Side-chain edits in a nanobody designed against a DUF3617 family protein

The target, a DUF3617 family protein from Oxalobacteraceae, has the sequence: MKHTFIALPFIAAFTALAHGASAWEWILRPADMKYVIYGGELGDPYTPTSHDVHAAFYIRGQAAKEMFKAMGPDKKSECFIEKDGRIREKEHVTCRFRPSQGYECDFGFDLTTGKSIGGSIC

The starting nanobody has the sequence: QVQLVESGGGLVQPGGSLRLSCAASGFTFSKRIMSWVRQAPGEGFEWVSSISLSGRARDGDSAKGRFTTSRDDAKNTLYLQMSNLQPEDTGVYYCATTDFGIIDFDGFSWGQGTQVTVSS

This is the structural model for those sequences.
Amino acid sequence: MKHTFIALPFIAAFTALAHGASAWEWILRPADMKYVIYGGELGDPYTPTSHDVHAAFYIRGQAAKEMFKAMGPDKKSECFIEKDGRIREKEHVTCRFRPSQGYECDFGFDLTTGKSIGGSIC
Amino acid sequence: QVQLVESGGGLVQPGGSLRLSCAASGFTFSKRIMSWVRQAPGEGFEWVSSISLSGRARDGDSAKGRFTTSRDDAKNTLYLQMSNLQPEDTGVYYCATTDFGIIDFDGFSWGQGTQVTVSS
């Protein structure tokens, strides 16, 4: 009797040698994101209409960490509520590090114009 | 640093009323959307209501028509007026806030909660 072995493809294990900066790659990566479509303002939202419609996006995890690292330096903010939290901001993009929650970033758009408007209330 | 202290819970008969309060400090209260959430015994968290910076409330399904949410920015205090309470409203009620102003995003700051018990 001949035994037939099904050859499975070997998946090479990638071993990370250090927790420092990794080599840059031009690839798409998955991201942990939530969004909202709204009318009015984030602090006082309404049902959107064709003439009053915005989007806000909230990203977490590795993507937020990489954005935060790219956006230095830290800034002070009276709106930040967690001890030892850090905030970085460029125009309407805001990223935060909170010891309890990790990295988070927000940004948004006026969908009638495409202009950046941010995603934070305070 | 941030403190949220809920009060006003207690034991009440079905059909009764309670007014919950949440005293806030350590942040700019008037620049935060504030929320009430609750947890029934053995259940997950349920969103009860949120209130905008201008004082406009948005209620969850369980709260519509029975609960009124308000804020007093001068006193840094959030309120929940509950009426026609039923046994299924039993649970711990928390006030909550977040930097983002979006109620269903992780990262809420929470109070210790106040117990509401509805039974005959």
């Amino acid at each position: 009797m001949k035994h037939t072995f099904i050859a499975l493809p070997f998946i090479a294990a990638f071993t990370a040698l250090a927790h420092g900066a990794s080599a840059w790659e031009w690839i798409l990566r998955p991201a942990d994101m939530k969004y909202v479509i709204y009318g009015g303002e984030l602090g006082d939202p309404y049902t959107p209409t064709s003439h009053d419609v915005h989007a806000a996006f909230y990203i977490r995890g590795q993507a937020a960490k990489e954005m935060f690292k790219a956006m230095g330096p830290d800034k002070k903010s009276e709106c930040f509520i967690e001890k030892d939290g850090r905030i970085r901001e460029k125009e309407h993009v805001t990223c935060r590090f909170r010891p309890s929650q990790g990295y988070e970033c927000d940004f948004g758009f006026d969908l009638t114009t495409g202009k950046s408007i941010g995603g934070s209330i305070c | 640093q941030v403190q949220l202290v809920e009060s006003g819970g207690g034991l009440v008969q079905p059909g009764g009323s309670l007014r919950l309060s949440c005293a806030a400090s350590g942040f700019t209260f008037s620049k935060r959307i504030m929320s009430w959430v609750r947890q029934a015994p053995g259940e997950g968290f349920e969103w009860v209501s949120s209130i905008s910076l201008s004082g406009r409330a948005r209620d969850g399904d369980s709260a519509k028509g029975r609960f009124t949410t308000s804020r007093d920015d001068a006193k840094n205090t959030l309120y929940l007026q509950m009426s026609n309470l039923q046994p299924e409203d039993t649970g711990v009620y928390y006030c909550a806030t977040t930097d983002f102003g979006i109620i269903d995003f992780d990262g809420f700051s929470w109070g210790q909660g106040t117990q509401v018990t509805v039974s005959s």

The site combines target strand residues, including Asp44 to Tyr46, Tyr58, Arg60, Arg96 and Arg98, with loop residues at Gly43, Glu78 to Glu82 and Ser120 to Cys122. All structures and binding outcomes here are computed, and none is measured. Numbering is sequential along each chain and follows no antibody scheme. Each trial edits the baseline, the best nanobody so far, and is compared with it.

Trial 1. Thr97Pro + Gly107Arg, both in CDR3, appears to have no effect on predicted binding. The pose shifts: Pro97 reaches target Phe80, and Arg107 rests against target Gln101 in place of a backbone hydrogen bond to target Arg98. Binder Asp99 loses its salt bridge to that arginine, so gains and losses may cancel. The baseline stands.

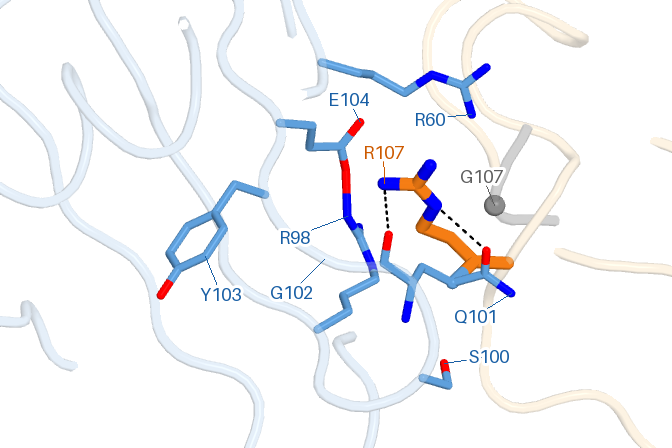
Gly107Arg near target Arg98 and Gln101, with the old residue gray, the new orange and the target's residues blue. Here and below, any dashes link polar atoms that lie close in one sampled model; the text goes by what most predictions agree on, which may be fewer bonds.

Trial 2. The CDR2 variant Ser52Leu + Arg56Tyr is predicted to be the weaker binder and is dropped. In the baseline, Ser52 hydrogen-bonds to target Asp44, while Arg56 forms a salt bridge with it and lies against target Tyr46. The variant cannot be placed reliably. Removing two partners of one carboxylate is a plausible cause, although neither edit is isolated.

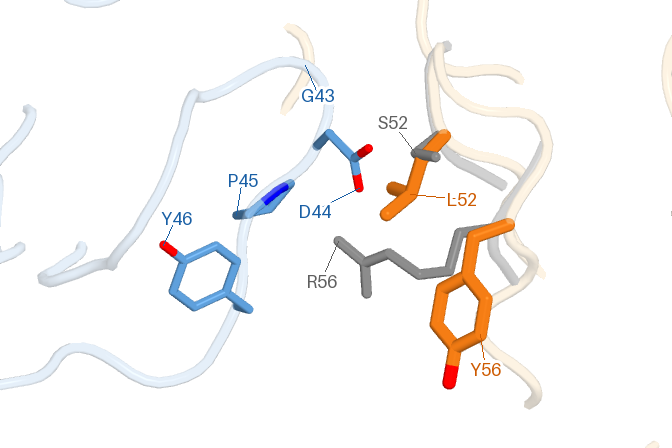
Ser52Leu + Arg56Tyr beside target Gly43, Asp44, Pro45 and Tyr46.

Trial 3. The binder is altered by Phe27Leu + Asp106Gly, and its modelled grip stays as it was. In CDR1, the smaller leucine gives up the ring's contact with target Ile81. In CDR3, position 106 only grazes target Arg60 before and after, so it probably has little to lose in this baseline. Neither edit is kept.

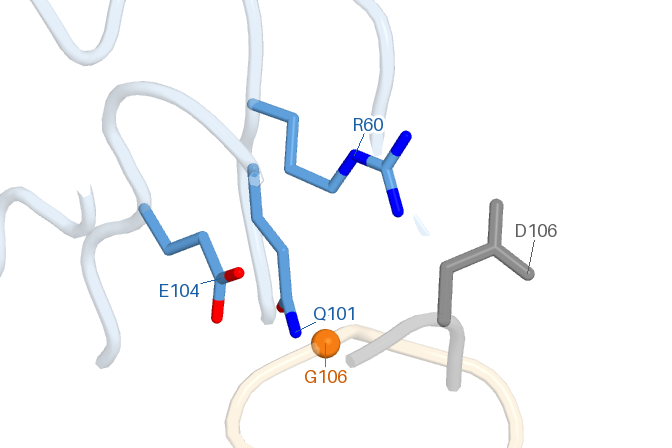
Asp106Gly near target Arg60, Gln101 and Glu104.

Trial 4. For Arg32Phe + Gly107Phe, the computed effect is favorable, and the pair enters the baseline. In CDR1, Arg32 hydrogen-bonds to the backbone of target Cys79 and touches target Ile81, whereas Phe32 finds no lasting partner. The backbone bond from position 107 moves from target Arg98 to Gln101. These contacts do not explain the gain.

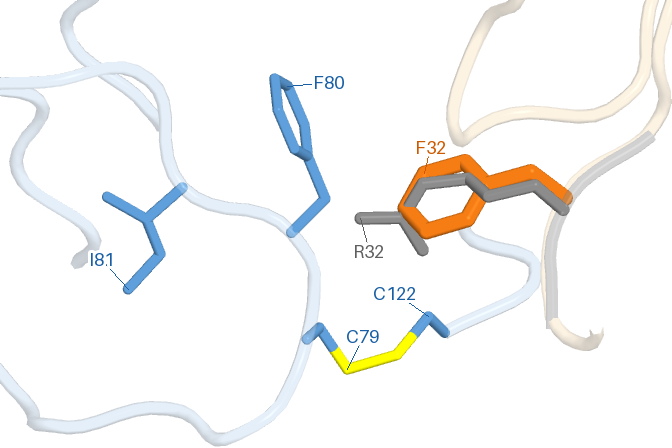
Arg32Phe near target Cys79, Phe80, Ile81 and Cys122.

Trial 5. Arg56His + Phe100Pro is predicted to reduce affinity and is discarded. His56 retains none of the arginine's contacts with target Asp44, Pro45 and Tyr46. In CDR3, Phe100 lies against target Tyr58 and Glu104, while Pro100 merely brushes other residues. Proline both removes a large side chain and constrains the backbone, and either could cost binding.

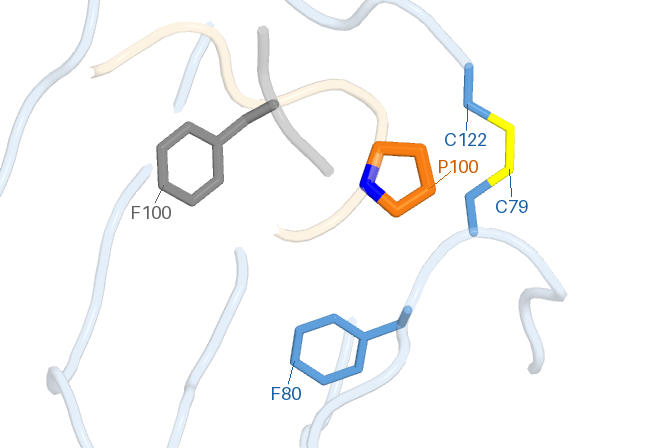
Phe100Pro near target Cys79, Phe80 and Cys122, with the old binder laid onto the new pose.

Trial 6. Predicted binding after Gly101Ser + Asp106Glu is about the same. In CDR3, Ser101 adds a contact with target Tyr58. Glu106 preserves the salt bridge that this baseline's Asp106 makes with target Arg60, but approaches the like charge of target Glu104, possibly offsetting any benefit. The baseline is unchanged.

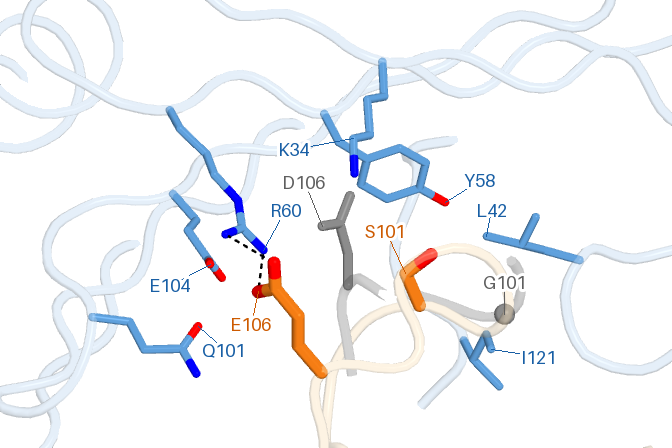
Gly101Ser + Asp106Glu among target Tyr58, Arg60 and Glu104.

Trial 7. Phe32Lys + Ser54Lys appears to leave modelled binding unchanged and is not adopted. Lys32 only skims target Cys79, replacing a ring that has no stable contact here. In CDR2, Lys54 leans on target Asp44 without the serine's hydrogen bond, suggesting that this bond is dispensable.

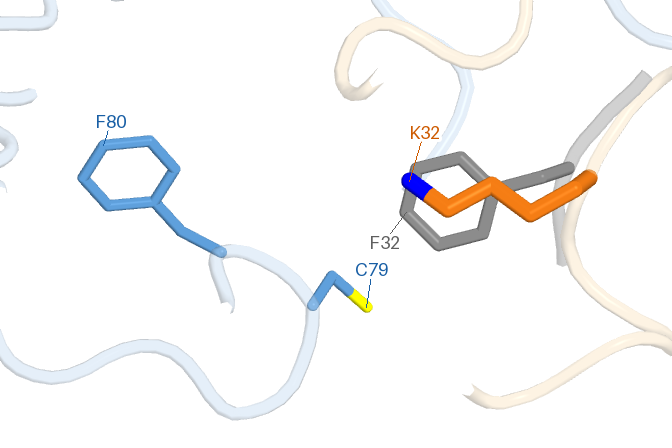
Phe32Lys near target Cys79 and Phe80.

Trial 8. The Arg56His + Phe108Asn variant is computed to be neither stronger nor weaker, and the baseline stays. His56 again forfeits the salt bridge to target Asp44, and in CDR3 Asn108 largely gives up the ring's contact with target Arg98. Since histidine is tolerated here, Phe100Pro becomes the likelier cause of the loss in trial 5.

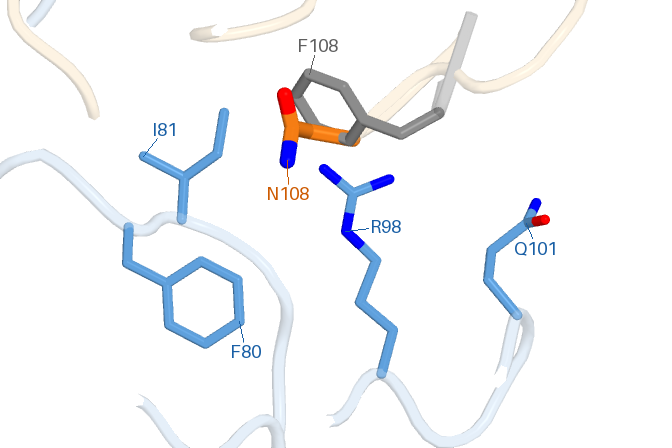
Phe108Asn near target Phe80, Ile81, Arg98 and Gln101.

Trial 9. With Phe32Tyr + Leu53Glu, the predicted grip is greatly loosened, and the pair is rejected. Tyr32 gains a hydrogen bond to the backbone of target Cys79 and touches target Cys122. In CDR2, Glu53 keeps the backbone bond to target Gly43 but loses the leucine's contact with target Ile121. A carboxylate in this nonpolar spot, close to target Asp44, is the likelier liability, though it is not tested alone.

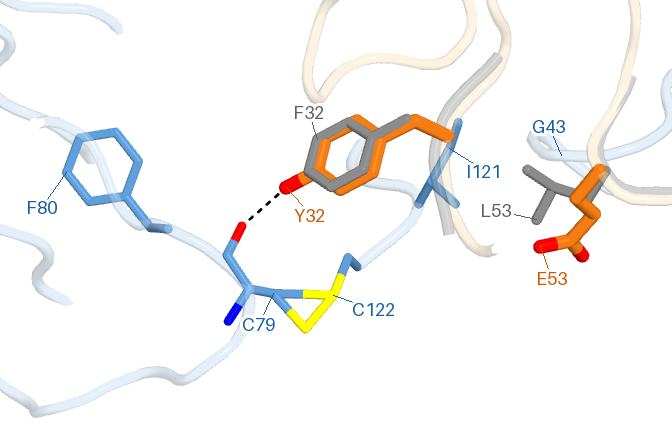
Phe32Tyr + Leu53Glu near target Gly43, Cys79, Ile121 and Cys122.

Trial 10. For Asp99Ile + Phe100Leu in CDR3, the computed effect is neutral, and neither edit is retained. Ile99 exchanges salt bridges with target Arg96 and Arg98 for packing against Arg96, while its backbone bond to target Ile121 survives. Leu100 still meets target Tyr58, suggesting that a sizeable nonpolar side chain suffices there.

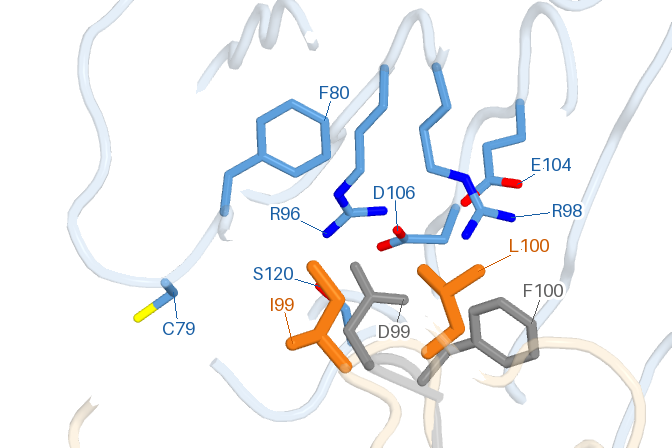
Asp99Ile + Phe100Leu near target Arg96, Arg98 and Glu104.

Trial 11. Ser54Lys + Asp99Gln is predicted to preserve affinity, so the baseline holds. Lys54 again trades a hydrogen bond for simple contact with target Asp44. Gln99, like isoleucine, lies against target Arg96 and keeps the backbone bond to target Ile121. The charge at position 99 thus seems unnecessary, perhaps because its salt bridges only repay the cost of shedding water.

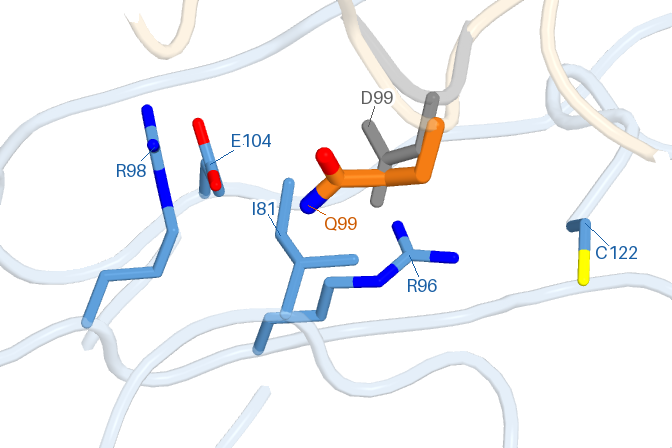
Asp99Gln near target Ile81, Arg96 and Arg98.

Trial 12. Predicted binding after Asp99Asn + Phe108Tyr is stronger, and both edits are carried forward. Asn99 surrenders the salt bridges, keeps the backbone bond to target Ile121 and touches target Cys122. Tyr108 retains contact with target Arg98, extends to target Ile81 and hydrogen-bonds to target Arg96. The added hydroxyl may serve the arginine that Asp99 releases, but the credit belongs to the pair.

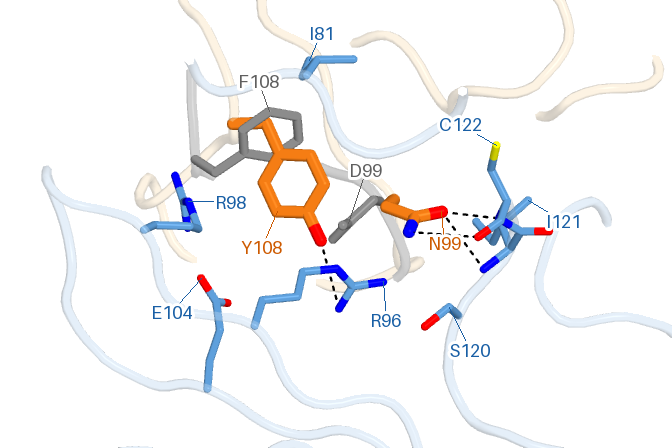
Asp99Asn + Phe108Tyr among target Ile81, Arg96, Arg98, Ile121 and Cys122.

Trial 13. Arg56Ile + Asn99Ser appears to make no difference to computed binding and is set aside. Ile56 loses the arginine's hold on target Asp44, Pro45 and Tyr46, again suggesting that these contacts are expendable. Ser99 maintains the bond to target Ile121 and adds one to the backbone of target Cys79.

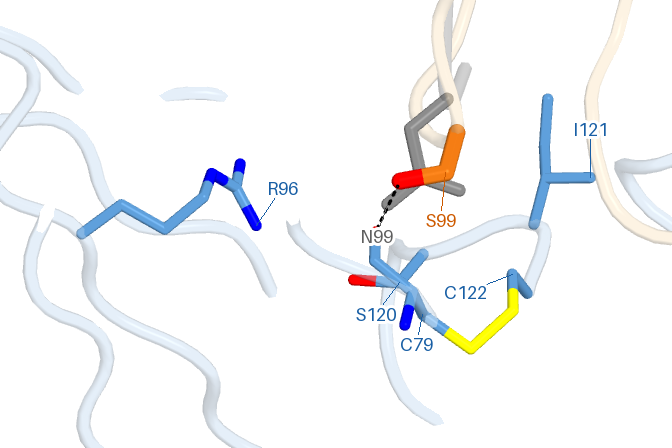
Asn99Ser near target Cys79, Ile121 and Cys122.

Trial 14. The Phe32Ile + Asp106Gln variant is expected to bind more weakly and is not kept. In this baseline Phe32 covers target Cys79 and Ile81; Ile32 touches target Cys122 instead, and binder Val2 and Phe27 also leave Ile81. Gln106 reduces the salt bridge with target Arg60 to a hydrogen bond. Lost packing, lost charge pairing or both could be responsible.

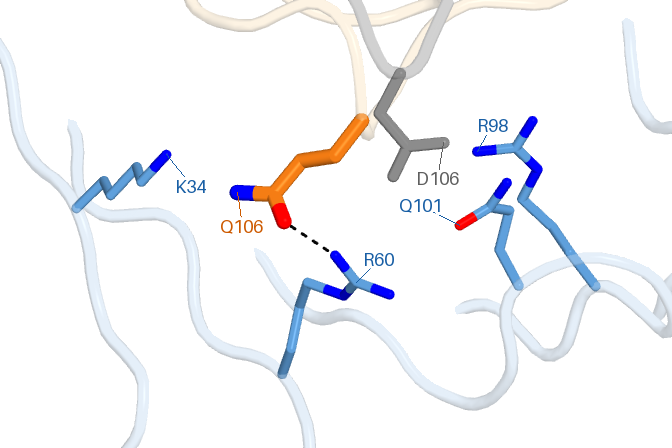
Asp106Gln near target Lys34, Arg60, Arg98 and Gln101.

Trial 15. The binder is altered by Asp106Val + Phe107Gln, which loosens its modelled grip and leaves the baseline in place. Val106 no longer engages target Arg60, and Gln107 hydrogen-bonds to target Gln101 in place of a backbone bond to target Arg98. Binder Phe27 and Phe32 both lose target Ile81. As in trial 14, the salt bridge and this packing disappear together, so their contributions cannot be separated.

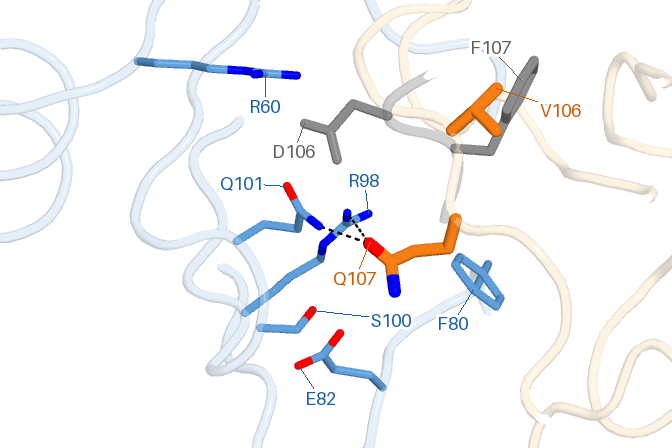
Asp106Val + Phe107Gln near target Arg60, Arg98 and Gln101.

Trial 16. For Arg58Phe + Ile103Arg, the predicted effect is favorable, and the pair is adopted. In CDR2, Phe58 settles against target Pro45, which the arginine scarcely reaches. Position 103 in CDR3 has no persistent contact before or after. Aromatic rings pack well against proline, making Phe58 the more evident explanation, though an indirect role for Arg103 remains possible.

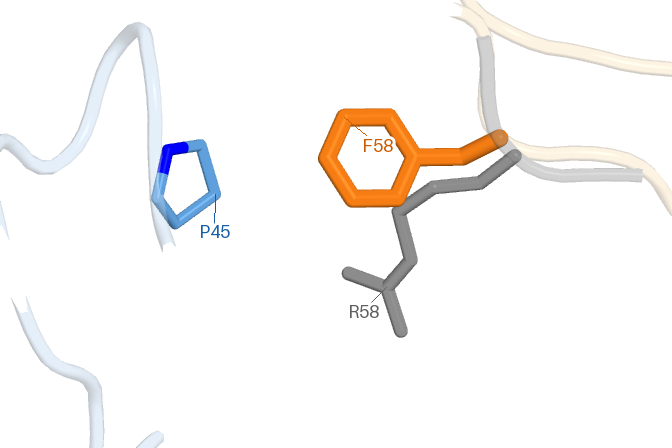
Arg58Phe beside target Pro45.

The best design overall comes from trial 16 and carries Arg32Phe + Arg58Phe + Asp99Asn + Ile103Arg + Gly107Phe + Phe108Tyr. It is predicted to bind far better than the starting nanobody, with moderate confidence in the modelled interface. Its sequence is: QVQLVESGGGLVQPGGSLRLSCAASGFTFSKFIMSWVRQAPGEGFEWVSSISLSGRAFDGDSAKGRFTTSRDDAKNTLYLQMSNLQPEDTGVYYCATTNFGIRDFDFYSWGQGTQVTVSS

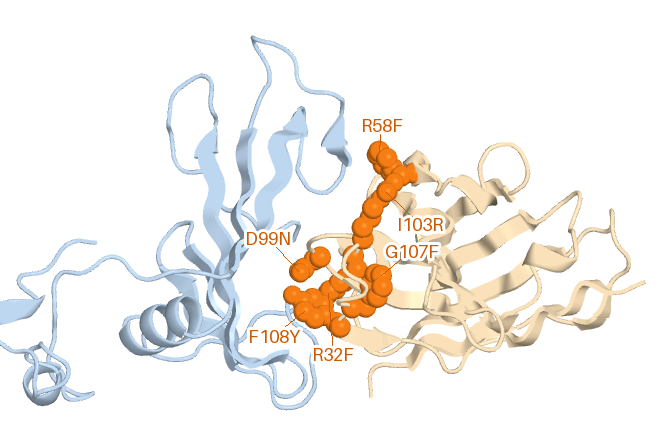
The final complex, with the target pale blue, the binder pale orange and side chains that differ from the start as orange spheres.

The predictions favor a binder that covers the target's nonpolar patches while keeping selected polar partners, although every inference rests on paired edits. Binder Val2, Phe27, Phe32 and Tyr108 gather around target Ile81, with Tyr108 also hydrogen-bonding to target Arg96. Target Ile121 suits leucine at binder position 53, target Pro45 an aromatic ring at 58, and target Tyr58 phenylalanine or leucine at 100. Phenylalanine at 107 accompanies a predicted gain that its contacts leave unexplained.

Among polar positions, the models favor a small hydrogen-bonding residue at binder position 52 for target Asp44, and an acid at 106 once it pairs with target Arg60. Binder position 99 bonds to target Ile121 through its backbone and accepts varied side chains, while 54 and 56 also tolerate change. The edits to avoid, on these predictions, are chiefly glutamate at 53, proline at 100, bulky replacement of both 52 and 56, and combinations that give up both the salt bridge to target Arg60 and the packing around target Ile81.